User: The target is methylated-DNA--protein-cysteine methyltransferase from Pseudomonadota.

Target sequence: MKDSNELHRQILEVIALIPYGKVATYGQIAKLAGIPKHARLVGYVLKHLDQESSIPWHRVINSQGKISVIRINEKGENIQKQLLADEGIYVLNNKINLKVFSWIP

Starting nanobody, numbered sequentially along its chain: QWQLVESGGGLVQAGGSLRLSCTASGFTDRILAYAWYRQTAGNEREWVAFILRRGSGSYAKSVKGRFTISRDNAKNTVYLQMNSLKPEDTAVYYCATFAYNPRRGVVDQYWGQGTPVTVSS

Predicted structure:
């Protein structure tokens, strides 16, 4: 296991690979990054992303297919939901259909 | 025009080994990552292994400790060393690449044609 800066970089590199119109879970990202037991580190890395980052953080969701409620705009709207909708990924009842939109089955 | 050429598949007895190769050509941008998937008839493709440009490989639980992914960036080639093969490893194995697609402005995933692996009794 490399130092924490290298792990953070590897996590971001994996997230950057999620294709347009697809999503992946925190656990799937951790697995691909070689740290399958550390999905919370994925969440930590995403929480600390710069607002100007081009990383497609919006394509990362939890294992239940639910989006995060953390990033809300000035009008109280969920930013992740809006970004997903722009890609044709619609959230219904706070959930995404993983069978349709999952990057890695 | 890009191309992915897989090789190294075949028939092997349980406990044996095979080494798969996949060479990428015709990509205008450097390849960011490689993956191996496998598929049995009537089932969805299953992720097997993944490797970033810099980093060690990652593996599905079913193959960890038996399979090793590696890449040669100078040759644009990814390998899958498969040891201690089991009949349940029988599948068509697919190479995938991840590279920036300038026409679409996104990172895309590209697939090889597949190479069959049969592990007998």
């Amino acid at each position: 296991m490399k130092d924490s800066n290298e792990l953070h970089r590897q996590i971001l590199e994996v997230i950057a690979l999620i294709p347009y119109g697809k999503v992946a879970t925190y656990g799937q990202i951790a697995k691909l990054a070689g740290i399958p037991k550390h999905a919370r580190l994925v969440g930590y890395v995403l929480k600390h992303l710069d607002q100007e980052s081009s990383i497609p953080w919006h394509r990362v969701i939890n294992s239940q297919g639910k989006i995060s409620v953390i990033r809300i705009n000035e009008k109280g709207e969920n930013i992740q939901k809006q970004l997903l909708a722009d890609e044709g990924i619609y959230v219904l009842n706070n959930k995404i259909n993983l069978k349709v939109f999952s990057w890695i089955p | 025009q890009w191309q992915l050429v897989e090789s190294g598949g075949g028939l092997v007895q349980a406990g044996g080994s095979l080494r798969l190769s996949c060479t990428a050509s015709g990509f205008t941008d450097r390849i960011l990552a490689y993956a191996w998937y496998r598929q049995t008839a009537g089932n969805e493709r299953e992720w097997v292994a993944f490797i970033l440009r810099r980093g060690s490989g990652s593996y599905a639980k079913s193959v960890k400790g038996r399979f090793t992914i590696s890449r040669d960036n100078a040759k644009n080639t990814v390998y899958l060393q498969m040891n201690s093969l089991k009949p349940e490893d029988t599948a068509v194995y697919y190479c995938a690449t991840f590279a920036y697609n300038p026409r679409r402005g996104v990172v895309d995933q590209y697939w090889g044609q597949g190479t069959p692996v049969t592990v007998s009794s």

All structures and effects discussed here are a model's predictions, plausible but unconfirmed by experiment. Is the binder replacement V107L predicted to be tolerated without loss of affinity?

Reply: No, predicted affinity falls. Val107 in CDR3 rests against the target's Leu17, and with leucine there the model finds no reliable binding position. The longer side chain may fit this spot poorly. The starting design remains the running best.

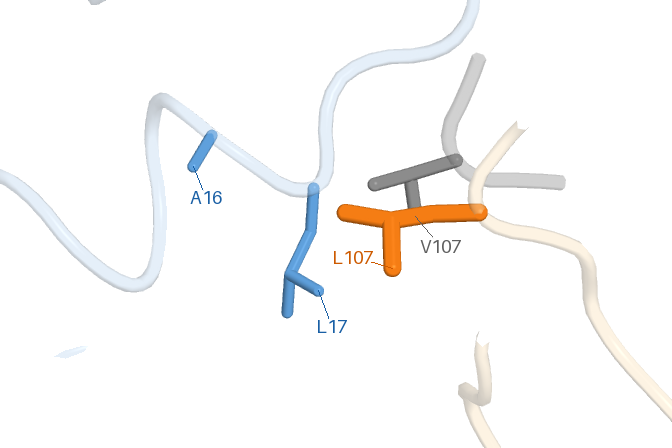
V107L near target Ala16 and Leu17, with the old side chain in gray, the new one in orange and target residues in blue. Throughout, dashed lines are the polar contacts of just the one model drawn; some don't hold up in repeat predictions, and the text doesn't count them.

User: Does Y59E leave predicted binding intact?

Reply: Yes, and it improves it in the model. Neither tyrosine nor glutamate at this CDR2 position holds a steady target contact, so the effect looks indirect. Framework Tyr37 now lies against target Pro105 and hydrogen-bonds to its backbone, and binder Arg54 meets target Arg9. Meanwhile, CDR3 residues Val106, Val107 and Gln109 lose their respective contacts with target Tyr20, Leu17 and Trp103. Y59E is carried forward.

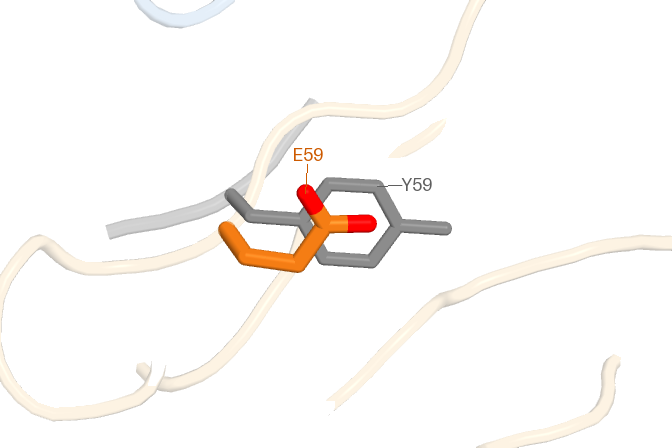
Y59E, with no target residue near enough to be drawn.

User: Would T28G tighten or loosen the modelled grip on the target?

Reply: Tighten it, by the prediction. This CDR1 position has no stable contact with the target before or after, so the contacts do not explain the gain. Glycine may let the loop adopt a more suitable shape. T28G joins the running best.

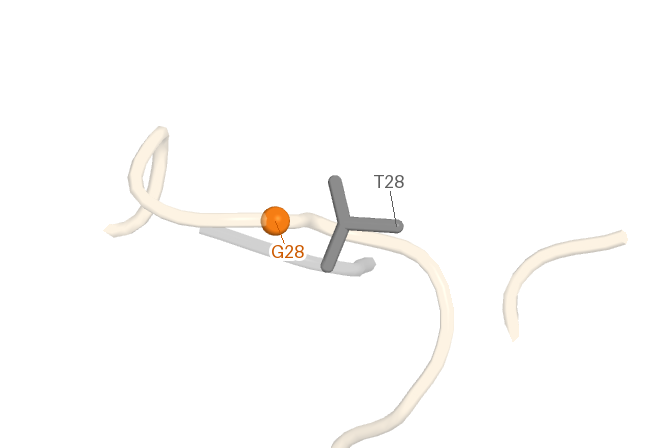
T28G, with no target residue within drawing range.

User: Is S58R+F98L tolerated without a predicted loss of affinity?

Reply: No, computed affinity drops sharply. Ser58 in CDR2 hydrogen-bonds to the backbone of target Lys31, and Phe98 in CDR3 sits against target Leu17 and Trp103. The variant cannot be placed with confidence. Arginine may crowd a site suited to a small side chain, or leucine may cover less than the ring, but the two effects cannot be separated here. Neither replacement is kept.

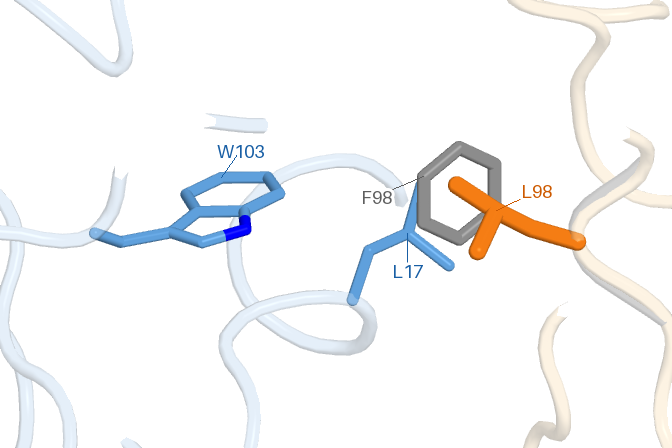
F98L near target Leu17 and Trp103, with the variant laid onto the earlier design's pose.

User: Does A33M leave binding intact in the model?

Reply: No, it severely impairs predicted binding. Ala33 in CDR1 only grazes target Leu17, and the methionine variant has no dependable docking position. There is probably too little room for a long side chain, so Ala33 stays.

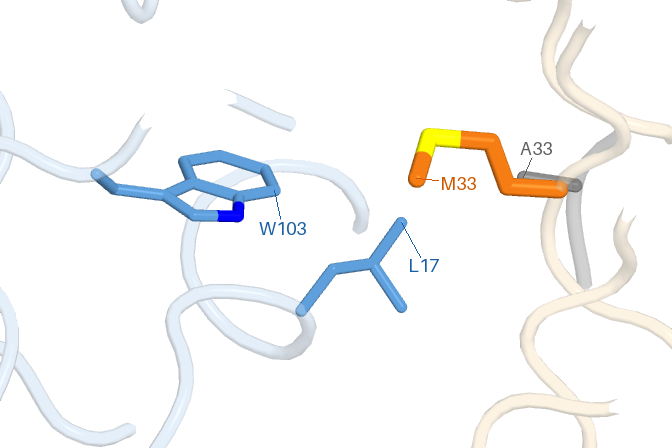
A33M near target Leu17 and Trp103, superimposed on the earlier design's pose.

User: Would F50S+E59D be expected to tighten or loosen the grip?

Reply: It is expected to loosen it greatly. In CDR2, Phe50 presses against target Leu17 and Leu32, while Glu59 now brushes target Lys31. No convincing complex emerges after the replacements. Putting a small polar group against two leucines is a plausible cause, though the shorter aspartate may contribute. The running best is unchanged.

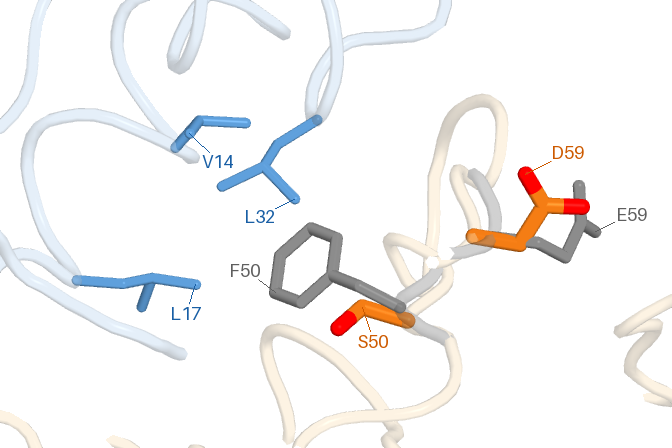
F50S+E59D near target Val14, Leu17 and Leu32, laid onto the earlier design's pose.

User: Is G55P+S56H tolerated, as far as computed affinity goes?

Reply: No, a large loss is predicted. These CDR2 residues skim the target, Gly55 at Gln10 and Ser56 at Gln10, Leu32 and Gly34, and the variant's placement is uncertain. Proline could distort the turn or histidine could be too bulky, and either might be responsible. Both are dropped.

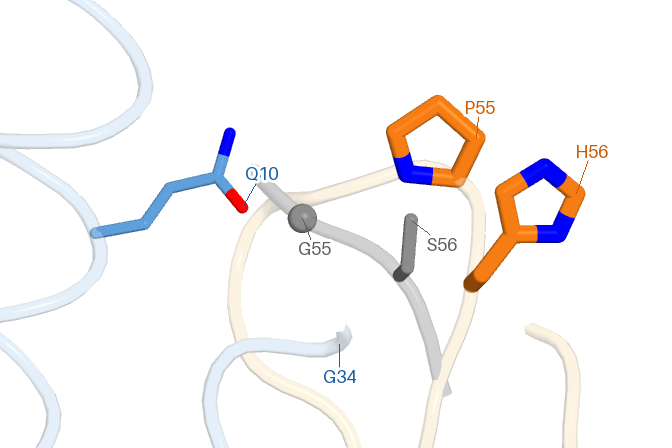
G55P+S56H near target Gln10 and Gly34, overlaid on the earlier design's pose.

User: Does F50G leave modelled binding intact?

Reply: Yes, its predicted strength is essentially untouched, but the nanobody binds in a different pose. The ring's contacts with target Leu17 and Leu32 are gone, and Gly50 makes only a glancing contact with target Glu74. This therefore does not show that the original interface can do without the ring. The running best keeps Phe50.

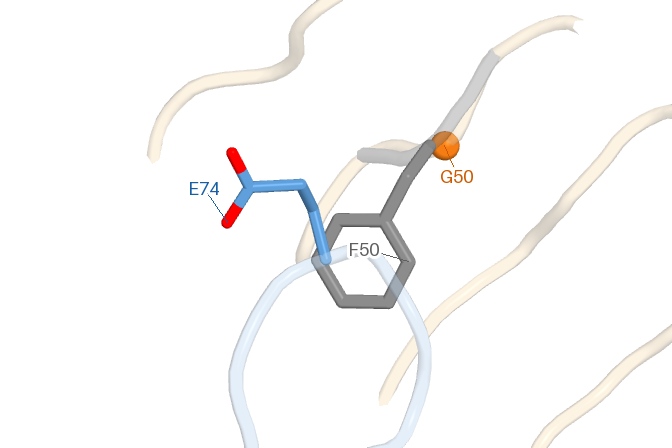
F50G near target Glu74, with the old binder laid onto the new pose.

User: Would F98M tighten or loosen the predicted grip?

Reply: Loosen it considerably, according to the model. Without Phe98 against target Leu17 and Trp103, no trustworthy pose is found. Methionine is also hydrophobic, which suggests that the flat, rigid ring matters. That would fit the S58R+F98L result as well. Phe98 stays.

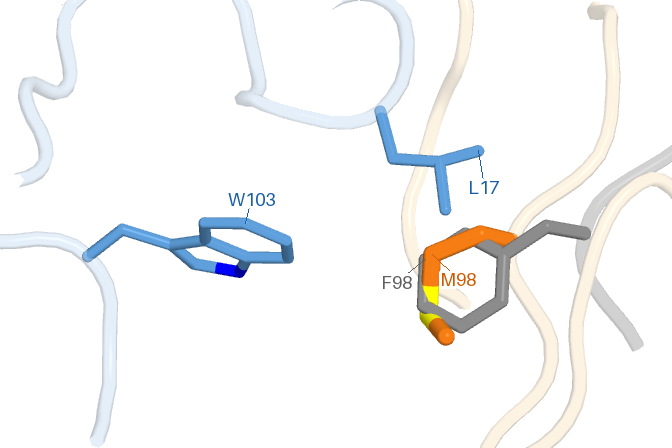
F98M beside target Leu17 and Trp103.

User: Is L52V tolerated with no cost in predicted affinity?

Reply: No, modelled affinity is lower. Leu52 in CDR2 lies along a target helix at Gln10, Glu13 and Val14. Valine keeps only Val14 of these and picks up target Leu32 as the pose shifts. Binder Ala33, Trp47 and Phe50 gain contacts with target Leu17, Ile104 and Trp103 respectively, but Trp47 loses target Leu32 and binder Arg54 loses target Arg9. Leucine's extra reach seems to seat the loop better, and it is retained.

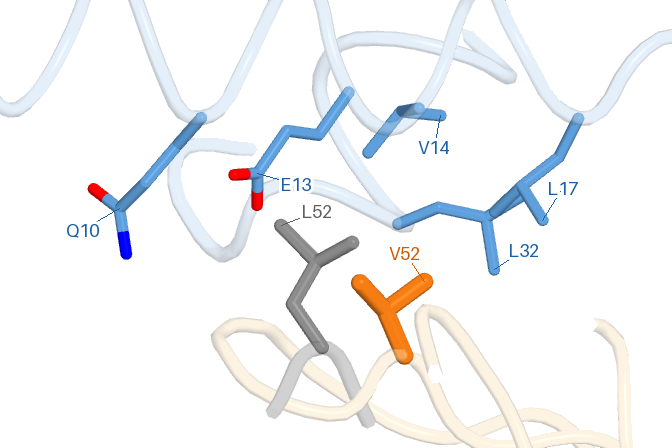
L52V among target Gln10, Glu13, Val14, Leu17 and Leu32.

User: Does L52K leave computed binding intact?

Reply: No, predicted binding is much weaker. Leucine's fit against the helix gives way to a complex the model cannot settle on. Although target Glu13 offers an opposite charge, lysine probably pays heavily for bringing its own charge near hydrophobic target Val14. Leu52 stays.

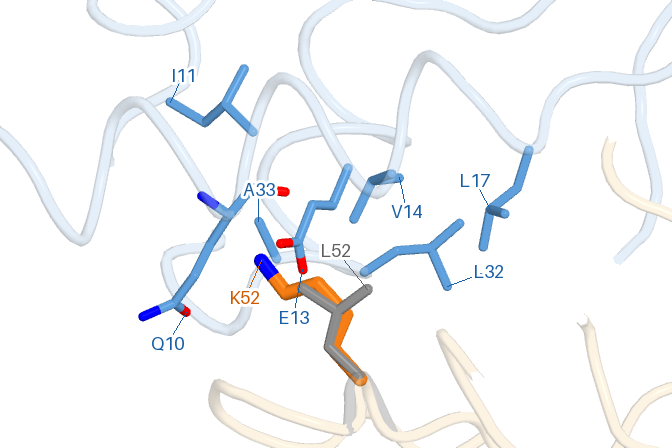
L52K laid onto the earlier design's pose, near target residues including Gln10, Glu13, Val14 and Leu17.

User: Would L32R in the binder tighten or loosen the modelled grip?

Reply: The prediction is a tighter grip. The binder's Leu32, in CDR1, rests on target Leu17, whereas arginine hardly reaches that residue. Elsewhere, binder Ser56 gains a hydrogen bond to target Lys2. The leucine contact appears dispensable, and the benefit may be indirect, since arginine's own contacts do not account for it. L32R is carried forward.

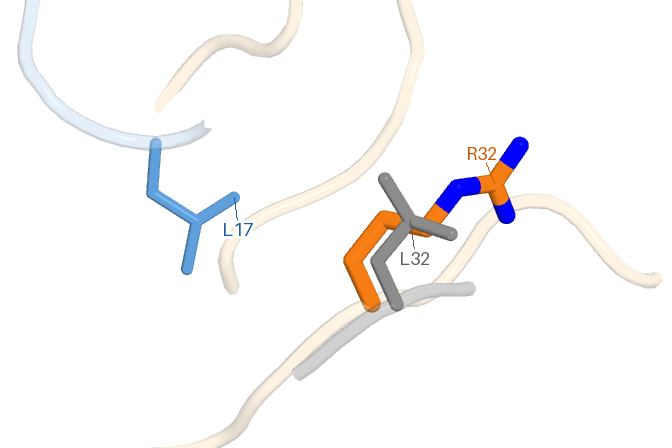
Binder L32R beside target Leu17.

User: Is F50I expected to be tolerated without loss of affinity?

Reply: No, predicted affinity falls steeply. Phe50 spans target Leu17 and Leu32, while isoleucine reaches only the latter. Binder Ala33 gains contact with target Leu17, but binder Phe98 loses target Pro105. In this pose, a smaller branched side chain apparently cannot stand in for the ring. Phe50 is retained.

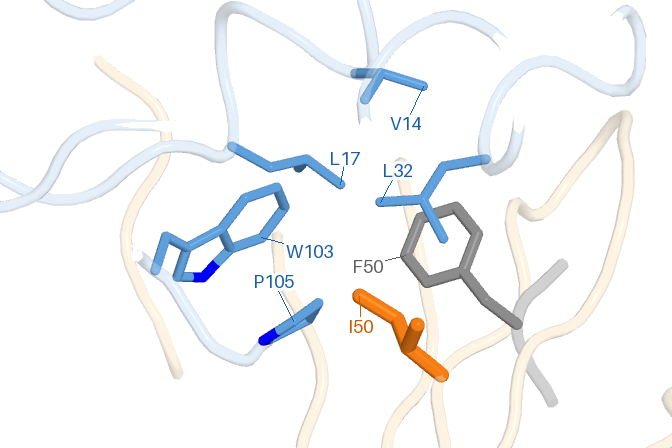
F50I among target Val14, Leu17, Leu32, Trp103 and Pro105.

User: Does S56G leave predicted binding intact?

Reply: Yes, it is about the same in the model. Binder Ser56 hydrogen-bonds to target Lys2, whereas glycine uses its backbone to bond to target Gln10. One interaction may offset the other. With no clear gain, the running best keeps Ser56.

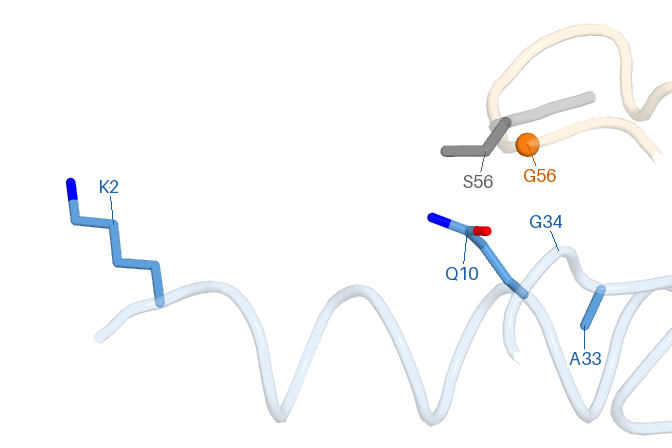
S56G near target Lys2, Gln10, Ala33 and Gly34.

User: Would L52R tighten or loosen the computed grip?

Reply: Loosen it markedly, the model predicts. Binder Leu52 nestles against target Gln10, Glu13 and Val14, and arginine leaves the nanobody without a well-defined placement. As with lysine, a long charged side chain seems unsuited to this patch. The replacement is dropped.

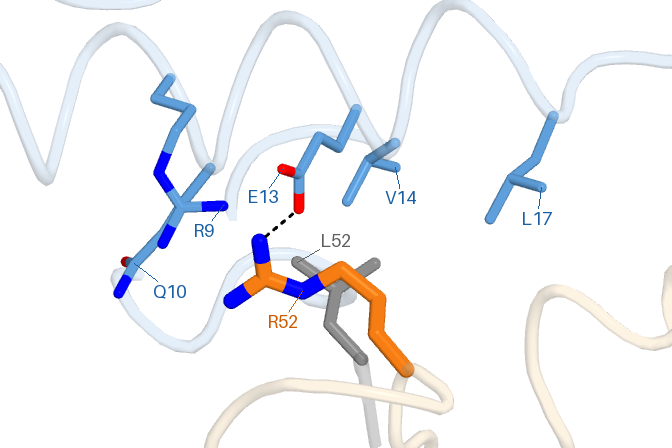
L52R near target Arg9, Gln10, Glu13, Val14 and Leu17, laid onto the earlier design's pose.

User: Is G57P+V107P tolerated without loss of modelled affinity?

Reply: Yes, and predicted affinity even improves. Position 57 in CDR2 lightly touches target Gly34 before and after. Binder Val107 is back against target Leu17 in the running best, and proline preserves that contact, while binder Phe50 gains target Val14. The prolines may stiffen their loops in useful shapes, though neither can be credited alone. Both are kept.

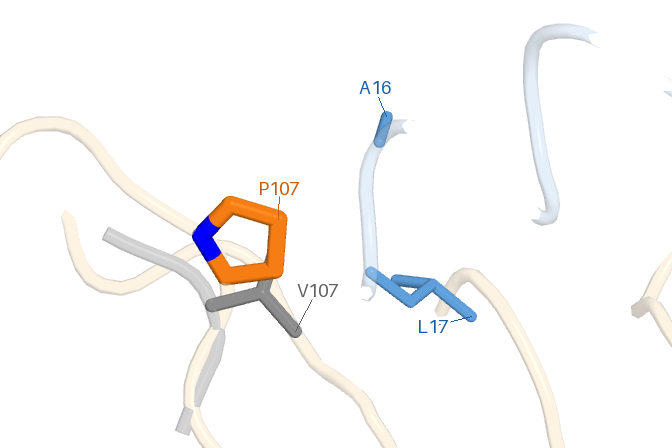
V107P near target Ala16 and Leu17.

User: Which design is best overall?

Reply: The one carrying T28G+L32R+G57P+Y59E+V107P. It is predicted to bind far better than the start, with a confidently modelled interface.

Its sequence: QWQLVESGGGLVQAGGSLRLSCTASGFGDRIRAYAWYRQTAGNEREWVAFILRRGSPSEAKSVKGRFTISRDNAKNTVYLQMNSLKPEDTAVYYCATFAYNPRRGVPDQYWGQGTPVTVSS

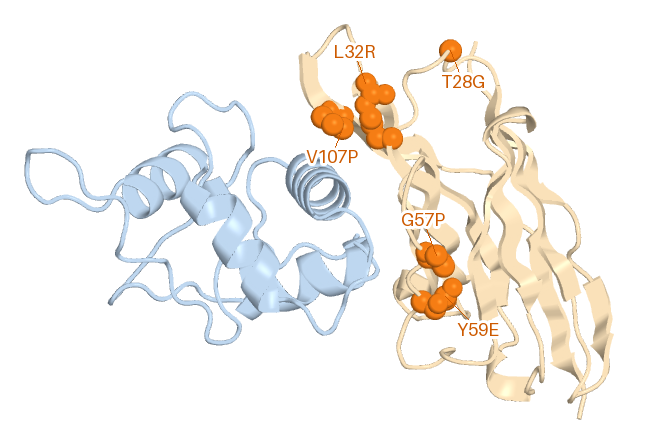
The whole final complex, with the target in pale blue, the binder in pale orange and side chains that differ from the start as orange spheres.

User: What does this target want from a binder?

Reply: The predictions favor hydrophobic cover for the target's Val14, Leu17, Leu32, Trp103 and Pro105. In this pose, that means aromatic rings at binder positions 50 and 98 and leucine at 52, supported by framework Tyr37 and Trp47. Polar CDR2 contacts surround this core: Arg54 forms a salt bridge with target Glu13 despite the nearby like charge of target Arg9, Ser56 bonds to target Lys2, and Ser58 and the Glu59 backbone bond to target Lys31.

Outside the binder's core, the predictions favor Gly28, Arg32, Glu59 and the pair Pro57 and Pro107. They argue against positive charge or a shorter side chain at 52, methionine at 33, leucine at 107, and the combinations G55P+S56H and S58R+F98L. They also favor leaving both phenylalanines in place, since every variant lacking one either has much weaker predicted binding or adopts a different pose.